# Substitutions in a nanobody against the Pseudomonas acyl carrier protein

Target, acyl carrier protein from Pseudomonas: MDRFAIEKKVIRYVCELAGVEQIAKTDELFSSGRLTSLKALSLIQWMESTFSIAVEGRDISPDNLRSVEAVSRFIELKTSR

Starting binder, a nanobody: QVQLQESGGGLVQAGGSLRLSCAASAANVRFVLVGWYRQAPGKERAAAAAALGDDSTSAADSVKGRFTISRDNAKNTVYLQMNSLKPEDTAVYYCAAIISRPGSGLYWGQGTQVTVSS

The predicted pose of the binder on its target:
């Protein structure tokens, strides 16, 4: 699955989680308060089921989760293995 | 191999309290993300409360202010304190977690029944 297809899916799901109609790829998800720890759990569960990847403890970091762009890059990296 | 095991469920009167435990089967486990889900009869499993890292916690609106997550890292255990229980809180409660071990992903417990009588 290419990067743009991943980003489209991530934007759709993150918008549902945050209760917003649109979100920029670089918008902060957690430091802005758009997503809570409850929604982080939902996001990670959705990532694992949707893309058939495992999200490990070391993967849980701002570099991987701070934005749609970061999440999408992380998913792309995990699925290309 | 790590397993999560819930305990502390049971029958309680409305207005009462229970504390659920979720213990990891291995030593030296750090909980990176932990969540409590519940599934009421005839309903889909839904997230009730979660904690990310050491100090970021949140709960679903239906249990906000009544349910609190805490942890005892020395015992590799996470707790769900449930206060002011209502009949609608009746469900099987599941612990889910991402832990510090590599290659793990989300682990799930087997569930513990909580029944709140009116």
């Amino acid at each position: 699955m290419d990067r743009f297809a991943i980003e489209k899916k991530v934007i759709r799901y993150v918008c549902e989680l945050a209760g917003v109609e649109q979100i920029a790829k670089t918008d902060e998800l957690f430091s802005s308060g758009r997503l809570t720890s409850l929604k982080a759990l939902s996001l990670i569960q959705w990532m694992e089921s949707t893309f058939s990847i495992a999200v490990e403890g070391r993967d849980i970091s701002p570099d991987n989760l701070r934005s749609v762009e970061a999440v999408s890059r992380f998913i792309e990296l995990k699925t290309s293995r | 191999q790590v397993q999560l095991q819930e305990s502390g469920g049971g029958l309680v009167q409305a207005g009462g309290s229970l504390r659920l435990s979720c213990a990891a089967s291995a030593a030296n486990v750090r909980f990176v993300l932990v969540g409590w889900y519940r599934q009421a009869p005839g309903k889909e499993r839904a997230a009730a409360a979660a904690a990310l890292g050491d100090d970021s916690t949140s709960a679903a609106d239906s249990v906000k202010g009544r349910f609190t997550i805490s942890r005892d890292n020395a015992k590799n255990t996470v707790y769900l304190q449930m206060n002011s229980l209502k009949p609608e809180d009746t469900a099987v409660y599941y612990c889910a977690a991402i832990i510090s071990r590599p290659g793990s992903g989300l682990y799930w417990g087997q569930g513990t029944q909580v029944t709140v009588s009116s």

Every effect on binding described here comes from a structure prediction model, as do the structures themselves; none has been measured in a laboratory. Residues are numbered sequentially along each chain, so nanobody positions do not follow an antibody numbering scheme.

Acyl carrier proteins are small helical proteins that carry acyl chains during fatty acid synthesis. The modelled site combines helical residues, S37, L38, L41, I44, Q45, E48 and G57, with loop residues V55, E56 and I60. Its middle is greasy, while S37, Q45, E48 and E56 offer polar groups.

In the starting nanobody, V32 and L33 in CDR1 lie against target residues G57 and I60, and L41, respectively. Framework residue Y37 meets L41 and hydrogen-bonds to Q45. In CDR2, A50 nestles against L38 and L41, and S58 hydrogen-bonds around S37 and L38. In CDR3, I98 covers I44, V55, E56 and I60, the backbone of G103 bonds to E56, and L106 touches Q45 while its backbone bonds to E48. A47 and W108, both framework, add contacts to L38 and Q45.

## 1. S to D at position 58

The design with D58 is expected to be a stronger binder than the starting nanobody. It becomes the running best, and D58 is carried forward. The old S58, in CDR2, bonds to S37 through both its backbone and its side chain, and its side chain also reaches the backbone of S37 and L38. The D58 side chain keeps those backbone bonds, adds one to the target's T36 and rests against S37 and L38. A likely reason is that a charged carboxylate is a stronger hydrogen-bonding group than a hydroxyl.

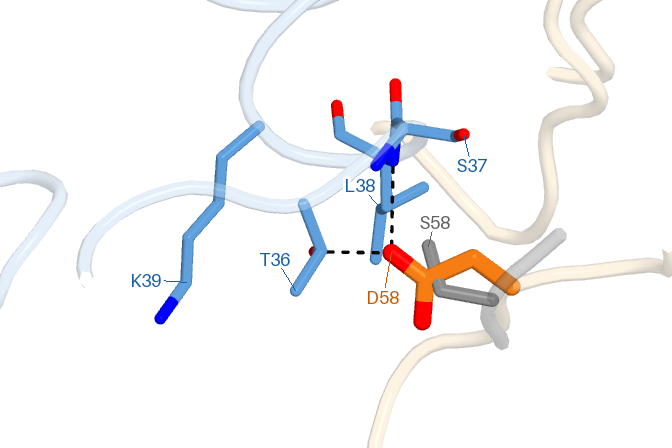
S to D at position 58, with the old side chain in gray, the new one in orange and target residues T36, S37, L38 and K39 in blue. These views use one predicted model apiece and draw its polar contacts as dashes; the discussion ignores those that don't recur across predictions.

## 2. G to N at position 105

The substitution is predicted to destabilize the complex by a wide margin, so G105 stays. This CDR3 glycine sits close to target residues E48, A54 and V55, with only slight contact. The model does not place N105 reliably, so its new contacts cannot be read. The probable problem is size: a side chain is added where the binder had none.

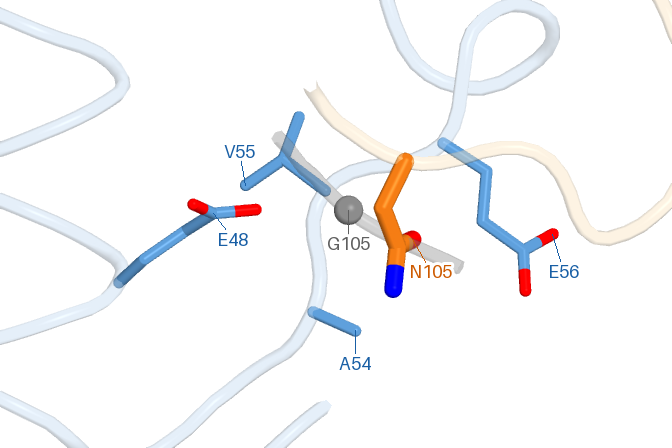
G to N at position 105, near target residues E48, A54, V55 and E56.

## 3. S to T at position 104

The predicted effect is close to neutral, and the running best keeps S104. In CDR3, S104 only brushes the target's A54, V55 and E56, and T104 does the same. The binder's W108 loses its contact with Q45, at no evident cost. The small change in side chain probably matters little because the position is so lightly engaged.

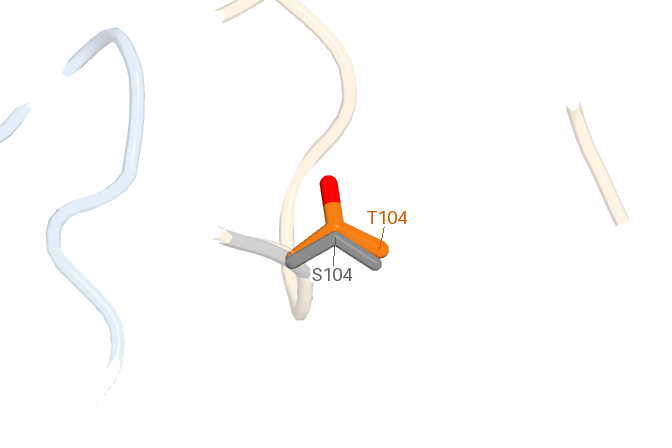
S to T at position 104, where no target residue is close enough to be drawn.

## 4. D to N at position 58

Here the substitution is expected to hurt binding, and D58 is retained. N58 still hydrogen-bonds to the target's T36 and touches T36 and L38, but it loses the side-chain bonds to the backbone of S37 and L38. The binder's I98 also gives up its contact with V55. Since asparagine is nearly the same size as aspartate but uncharged, the negative charge itself appears to be useful here.

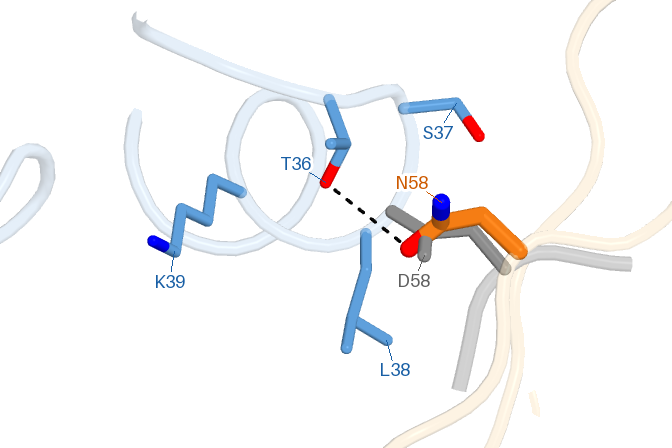
D to N at position 58, beside target residues T36, S37, L38 and K39.

## 5. D to S at position 58, with I to V at position 99

Together, these two substitutions are predicted to make the nanobody bind worse than the running best, which is left unchanged. S58 bonds to S37 through its backbone and side chain, and to the backbone of L38, but the bond to the target's T36 is gone. A50 gains a backbone bond to S37. In CDR3, V99 grazes G57 just as I99 did. The loss of the charge at position 58 may contribute, but the pair does not show how much each change matters.

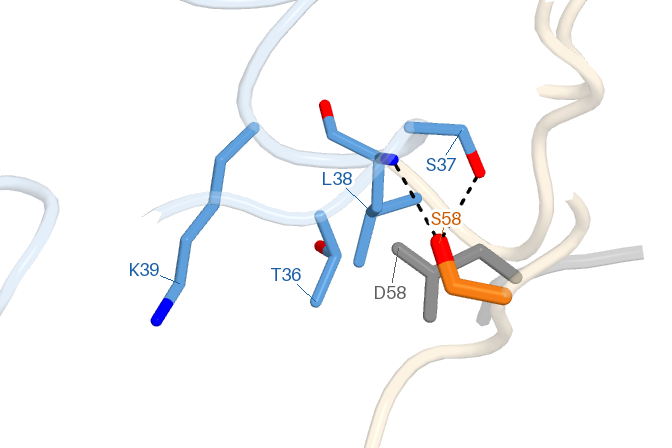
D to S at position 58, beside target residues T36, S37, L38 and K39.

## 6. G to Y at position 35

This design is expected to be a much weaker binder, and G35 remains in place. The glycine lies in CDR1, just within reach of the target's L41. Y35 has no dependable position in the model, so no replacement contacts can be described. A large aromatic ring is probably too bulky for a spot occupied by a residue without a side chain.

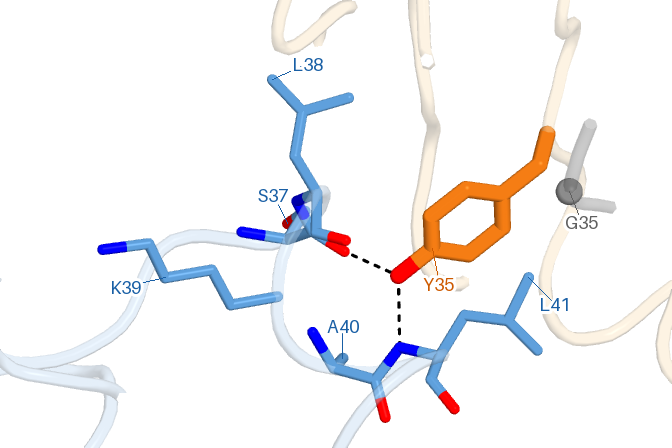
G to Y at position 35, near target residues S37, L38, K39, A40 and L41.

## 7. L to D at position 106

The predicted effect is strongly negative, and L106 is kept. In the running best, this CDR3 leucine lies against the target's Q45 while its backbone hydrogen-bonds to E48. The model gives no trustworthy placement for D106. The inference is one of charge: aspartate replaces a greasy side chain with a negative one, close to the negatively charged E48.

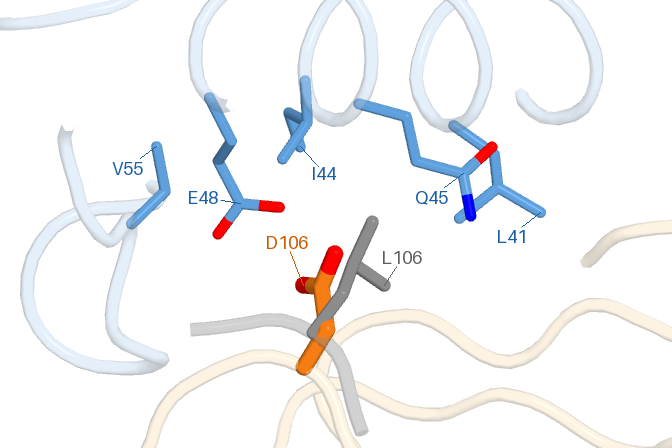
L to D at position 106, near target residues L41, I44, Q45, E48 and V55.

## 8. P to N at position 102

With N102, the complex is predicted to be far less stable, so P102 stays. The proline, in CDR3, makes slight contact with the target's E56; N102 does too, and also reaches R58 lightly. The larger change is elsewhere: the binder's D58 loses its bonds to the backbone of S37 and L38 and its contact with S37, gaining only contact with T36. Those losses fit the outcome, but the contacts do not explain why a change at position 102 would cause them.

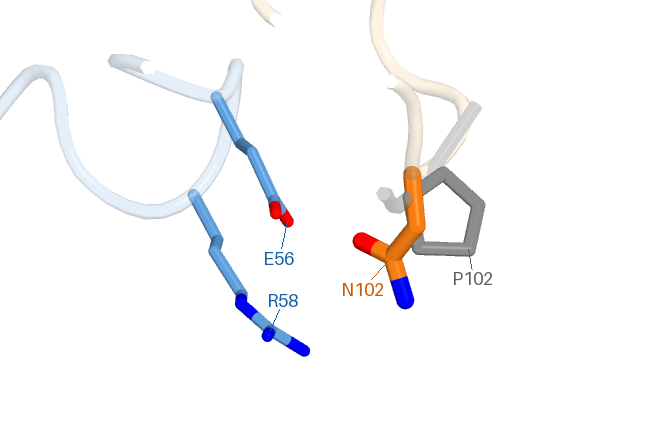
P to N at position 102, near target residues E56 and R58.

## 9. L to K at position 33

This substitution is expected to hurt binding severely, and the running best retains L33. The leucine sits in CDR1 against the target's L41, a contact between two greasy side chains. K33 is not positioned with any confidence. Lysine's positive charge is probably a poor match for this hydrophobic surface.

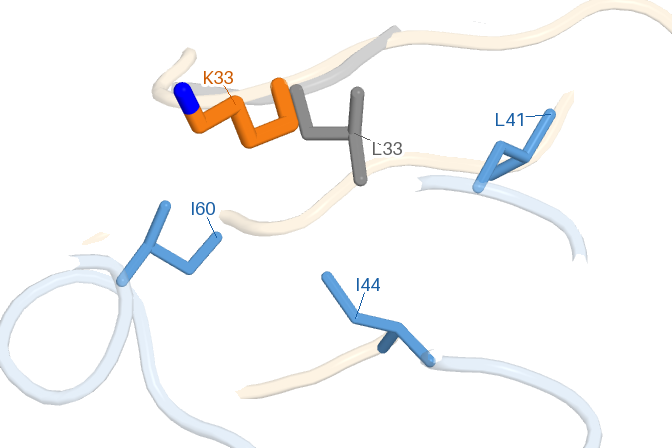
L to K at position 33, with the variant laid onto the earlier design's pose near target residues L41, I44 and I60.

## 10. G to P at position 35

The P35 design is predicted to bind much worse than the running best, which still carries G35. The glycine has only marginal contact with the target's L41, so little direct interaction is at stake. The proline's placement is uncertain in the model. As with tyrosine at this position, the likeliest difficulty is the presence of any side chain at all.

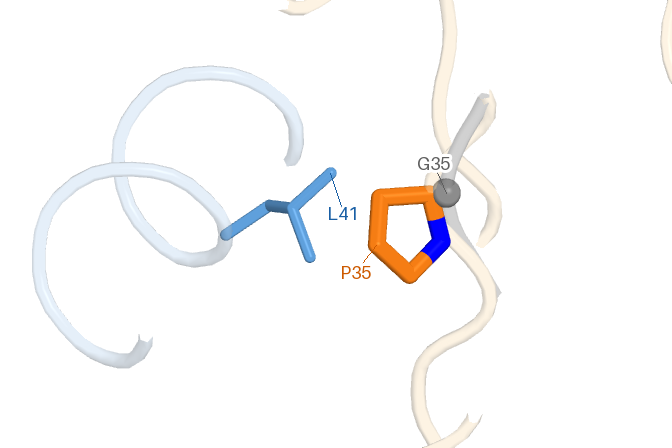
G to P at position 35, with the variant laid onto the earlier design's pose near target residue L41.

## 11. S to N at position 104

Swapping S104 for asparagine is predicted to leave binding essentially unchanged, and S104 is kept. N104 still skims the target's A54 but no longer comes near V55 or E56. Those were faint contacts to begin with, which probably explains why losing them costs so little.

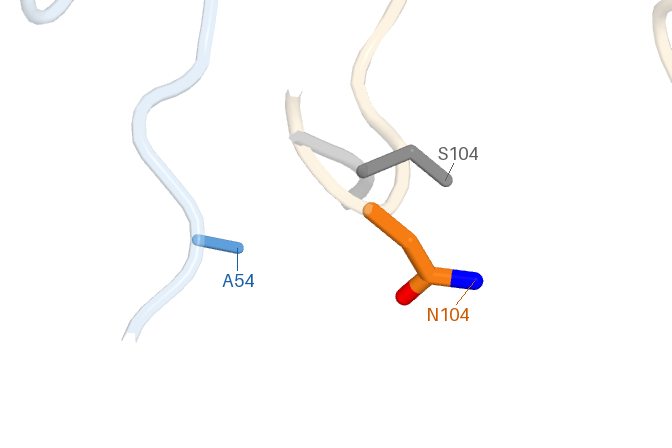
S to N at position 104, near target residue A54.

## 12. G to S at position 105

A large negative effect is predicted for S105, and G105 remains. The glycine sits lightly beside E48, A54 and V55 of the target, and the model does not settle where the serine goes. Serine is much smaller than the asparagine tried earlier, so even a modest side chain seems to be too much here.

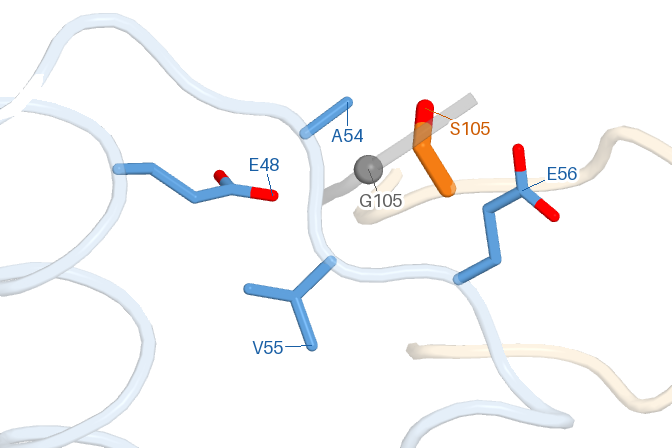
G to S at position 105, near target residues E48, A54, V55 and E56.

## 13. L to M at position 52, with D to E at position 58

The paired substitutions are expected to give a weaker binder, so L52 and D58 both stay. M52, in CDR2, gains contact with the target's F30. E58 keeps the bonds to T36 and to the backbone of L38 but loses the one to the backbone of S37. Elsewhere, Y37 no longer touches Q45, and A50 no longer touches L41. Glutamate retains the charge but is longer than aspartate, which may suit the site less well; the pairing leaves the share of each change unknown.

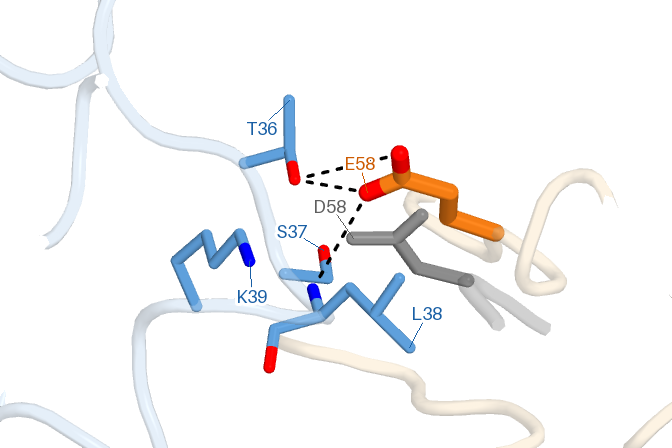
D to E at position 58, beside target residues T36, S37, L38 and K39.

## 14. I to Y at position 98

Tyrosine at position 98 is predicted to stabilize the complex. This design becomes the running best, carrying Y98 alongside D58. The old I98, in CDR3, lies against I44, V55, E56 and I60 of the target. Y98 keeps I44, V55 and I60 and adds a hydrogen bond to E48. L33 also gains contact with A40 and I60, and A50 a backbone bond to S37, while Y37, A47 and D58 each lose one contact. Tyrosine plausibly helps by pairing an aromatic ring for the greasy patch with a polar hydroxyl for E48.

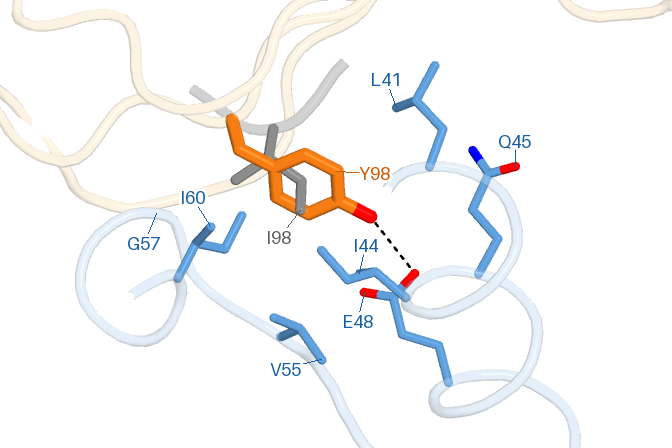
I to Y at position 98, near target residues L41, I44, Q45, E48, V55, G57 and I60.

## 15. I to T at position 99

The predicted effect is positive: T99 joins D58 and Y98 in a new running best. Position 99, in CDR3, has only passing contact with the target's G57, before and after the substitution. The one listed gain is at the neighboring Y98, which now also lies against E48. That is a small change, and the contacts do not really account for the improvement.

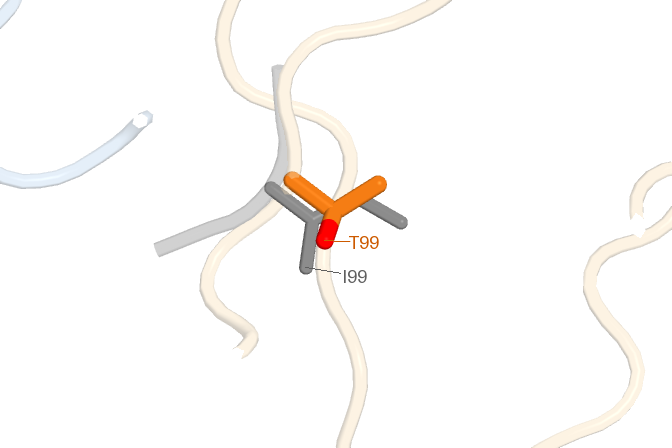
I to T at position 99, where no target residue is close enough to be drawn.

## 16. S to D at position 56

This substitution is expected to make no real difference, and S56 stays. That is notable because the contacts grow: S56, in CDR2, barely reaches the target's S37, whereas D56 touches T36 and S37 and hydrogen-bonds to both the side chain and the backbone of S37. The contacts do not show why these additions bring no predicted gain.

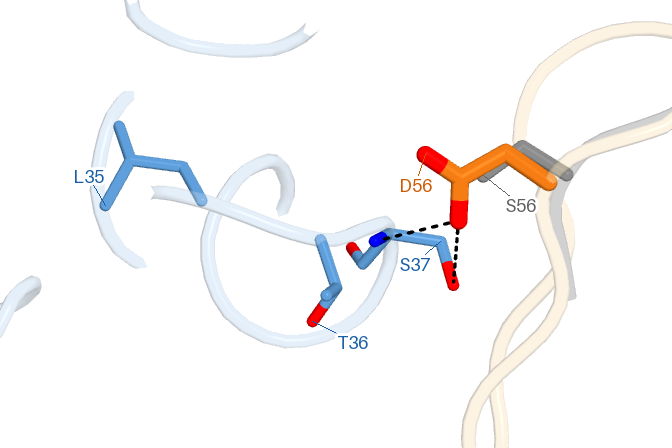
S to D at position 56, near target residues L35, T36 and S37.

## 17. A to L at position 51, with G to N at position 103

The pair is expected to help, and both L51 and N103 are carried into the new running best. L51, in CDR2, has the same slight contact with the target's S37 as A51 had. In CDR3, N103 preserves the backbone hydrogen bond that G103 makes to E56. Y98 loses its contact with E48, though not its hydrogen bond there. Nothing in these contacts explains the gain, and it cannot be assigned to either substitution.

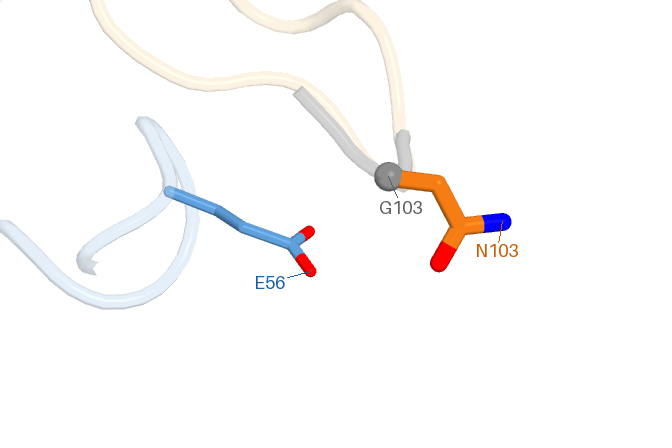
G to N at position 103, near target residue E56.

## 18. P to R at position 102

Binding is predicted to stay about the same with R102, and P102 is kept. The proline has slight contact with the target's E56, while the arginine places its positive charge near the target's R58. Like charges repel, yet no clear penalty appears. Asparagine at this position fared far worse, so losing the proline cannot by itself be the cause of that result.

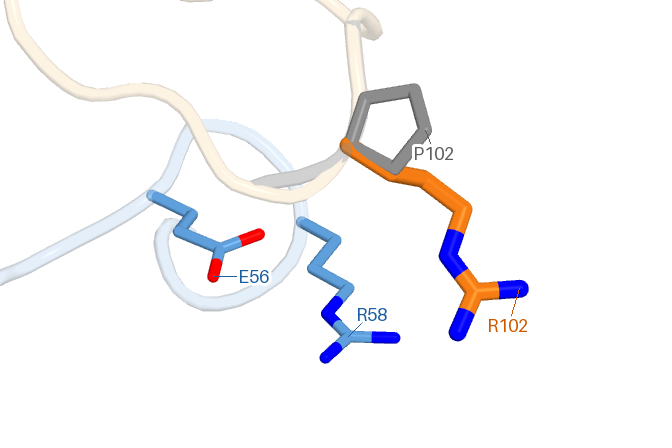
P to R at position 102, near target residues E56 and R58.

## 19. A to V at position 50, with S to L at position 104

These two substitutions together are predicted to weaken binding greatly, and the running best keeps A50 and S104. In CDR2, A50 bonds to S37 through its backbone and fits against S37, L38 and L41 of the target. S104 only skirts V55, E56 and G57. Neither V50 nor L104 is placed reliably. Added bulk at the close-packed A50 is a possible cause, but leucine at position 104 could be equally responsible.

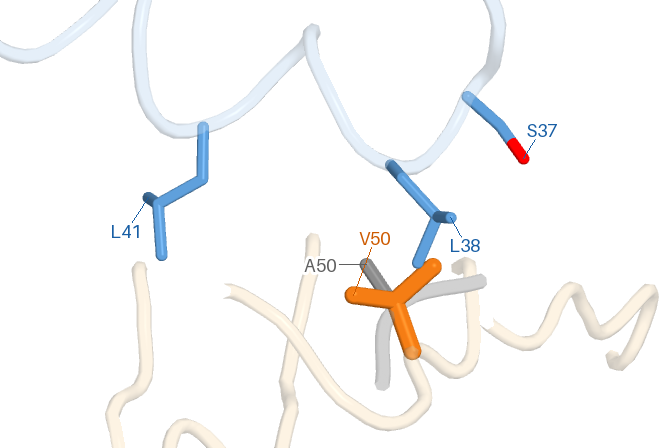
A to V at position 50, near target residues S37, L38 and L41.

## The resulting design

The overall best is the design from section 17, which differs from the starting nanobody by D58, Y98, T99, L51 and N103. It is predicted to bind far better than the start.

Final binder: QVQLQESGGGLVQAGGSLRLSCAASAANVRFVLVGWYRQAPGKERAAAAALLGDDSTDAADSVKGRFTISRDNAKNTVYLQMNSLKPEDTAVYYCAAYTSRPNSGLYWGQGTQVTVSS

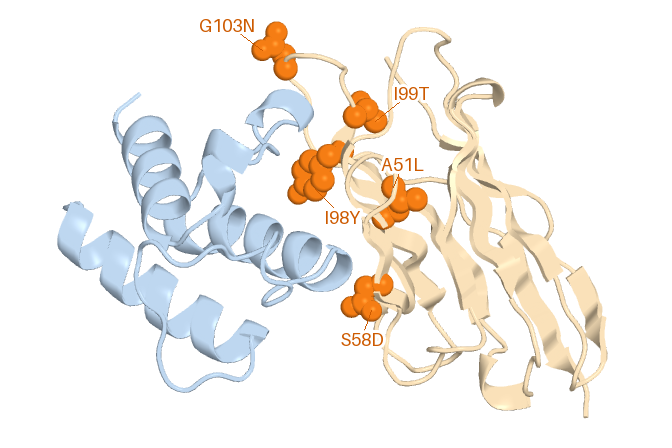
The whole final complex, with the target in pale blue, the binder in pale orange and the side chains that differ from the start as orange spheres.

## What this target wants from a binder

The predictions favor a greasy center with a few well-placed polar groups. In the final model, V32 and L33 cover A40, L41, G57 and I60 of the target, and Y37 joins them at L41 while bonding to Q45. V32 and Y37 are never varied, so their importance is inferred from contacts alone. At position 33 a hydrophobic side chain is favored, and lysine is strongly disfavored.

Position 98 favors tyrosine over isoleucine, with its ring against I44 and I60 and a hydrogen bond to E48. Position 58 favors aspartate, next to T36, S37 and L38. Serine and asparagine both lack its charge and do worse, although serine's later test came with a second change; glutamate also does worse, but only alongside M52.

Positions 35 and 105 are best left as glycine, since every side chain tried there is predicted to be very damaging. Leucine suits position 106, where aspartate does badly near E48. Small A50 fits closely against S37, L38 and L41, and enlarging it looks risky, though valine was tried only together with L104.

Other positions are more forgiving or harder to read. Position 104 accepts serine, threonine or asparagine, and position 56 accepts serine or aspartate. Position 102 tolerates arginine but not asparagine, for no clear reason. T99 is favored without an evident contact to explain it, and L51 and N103 are supported only as a pair. More contacts alone do not guarantee a better prediction, as D56 shows.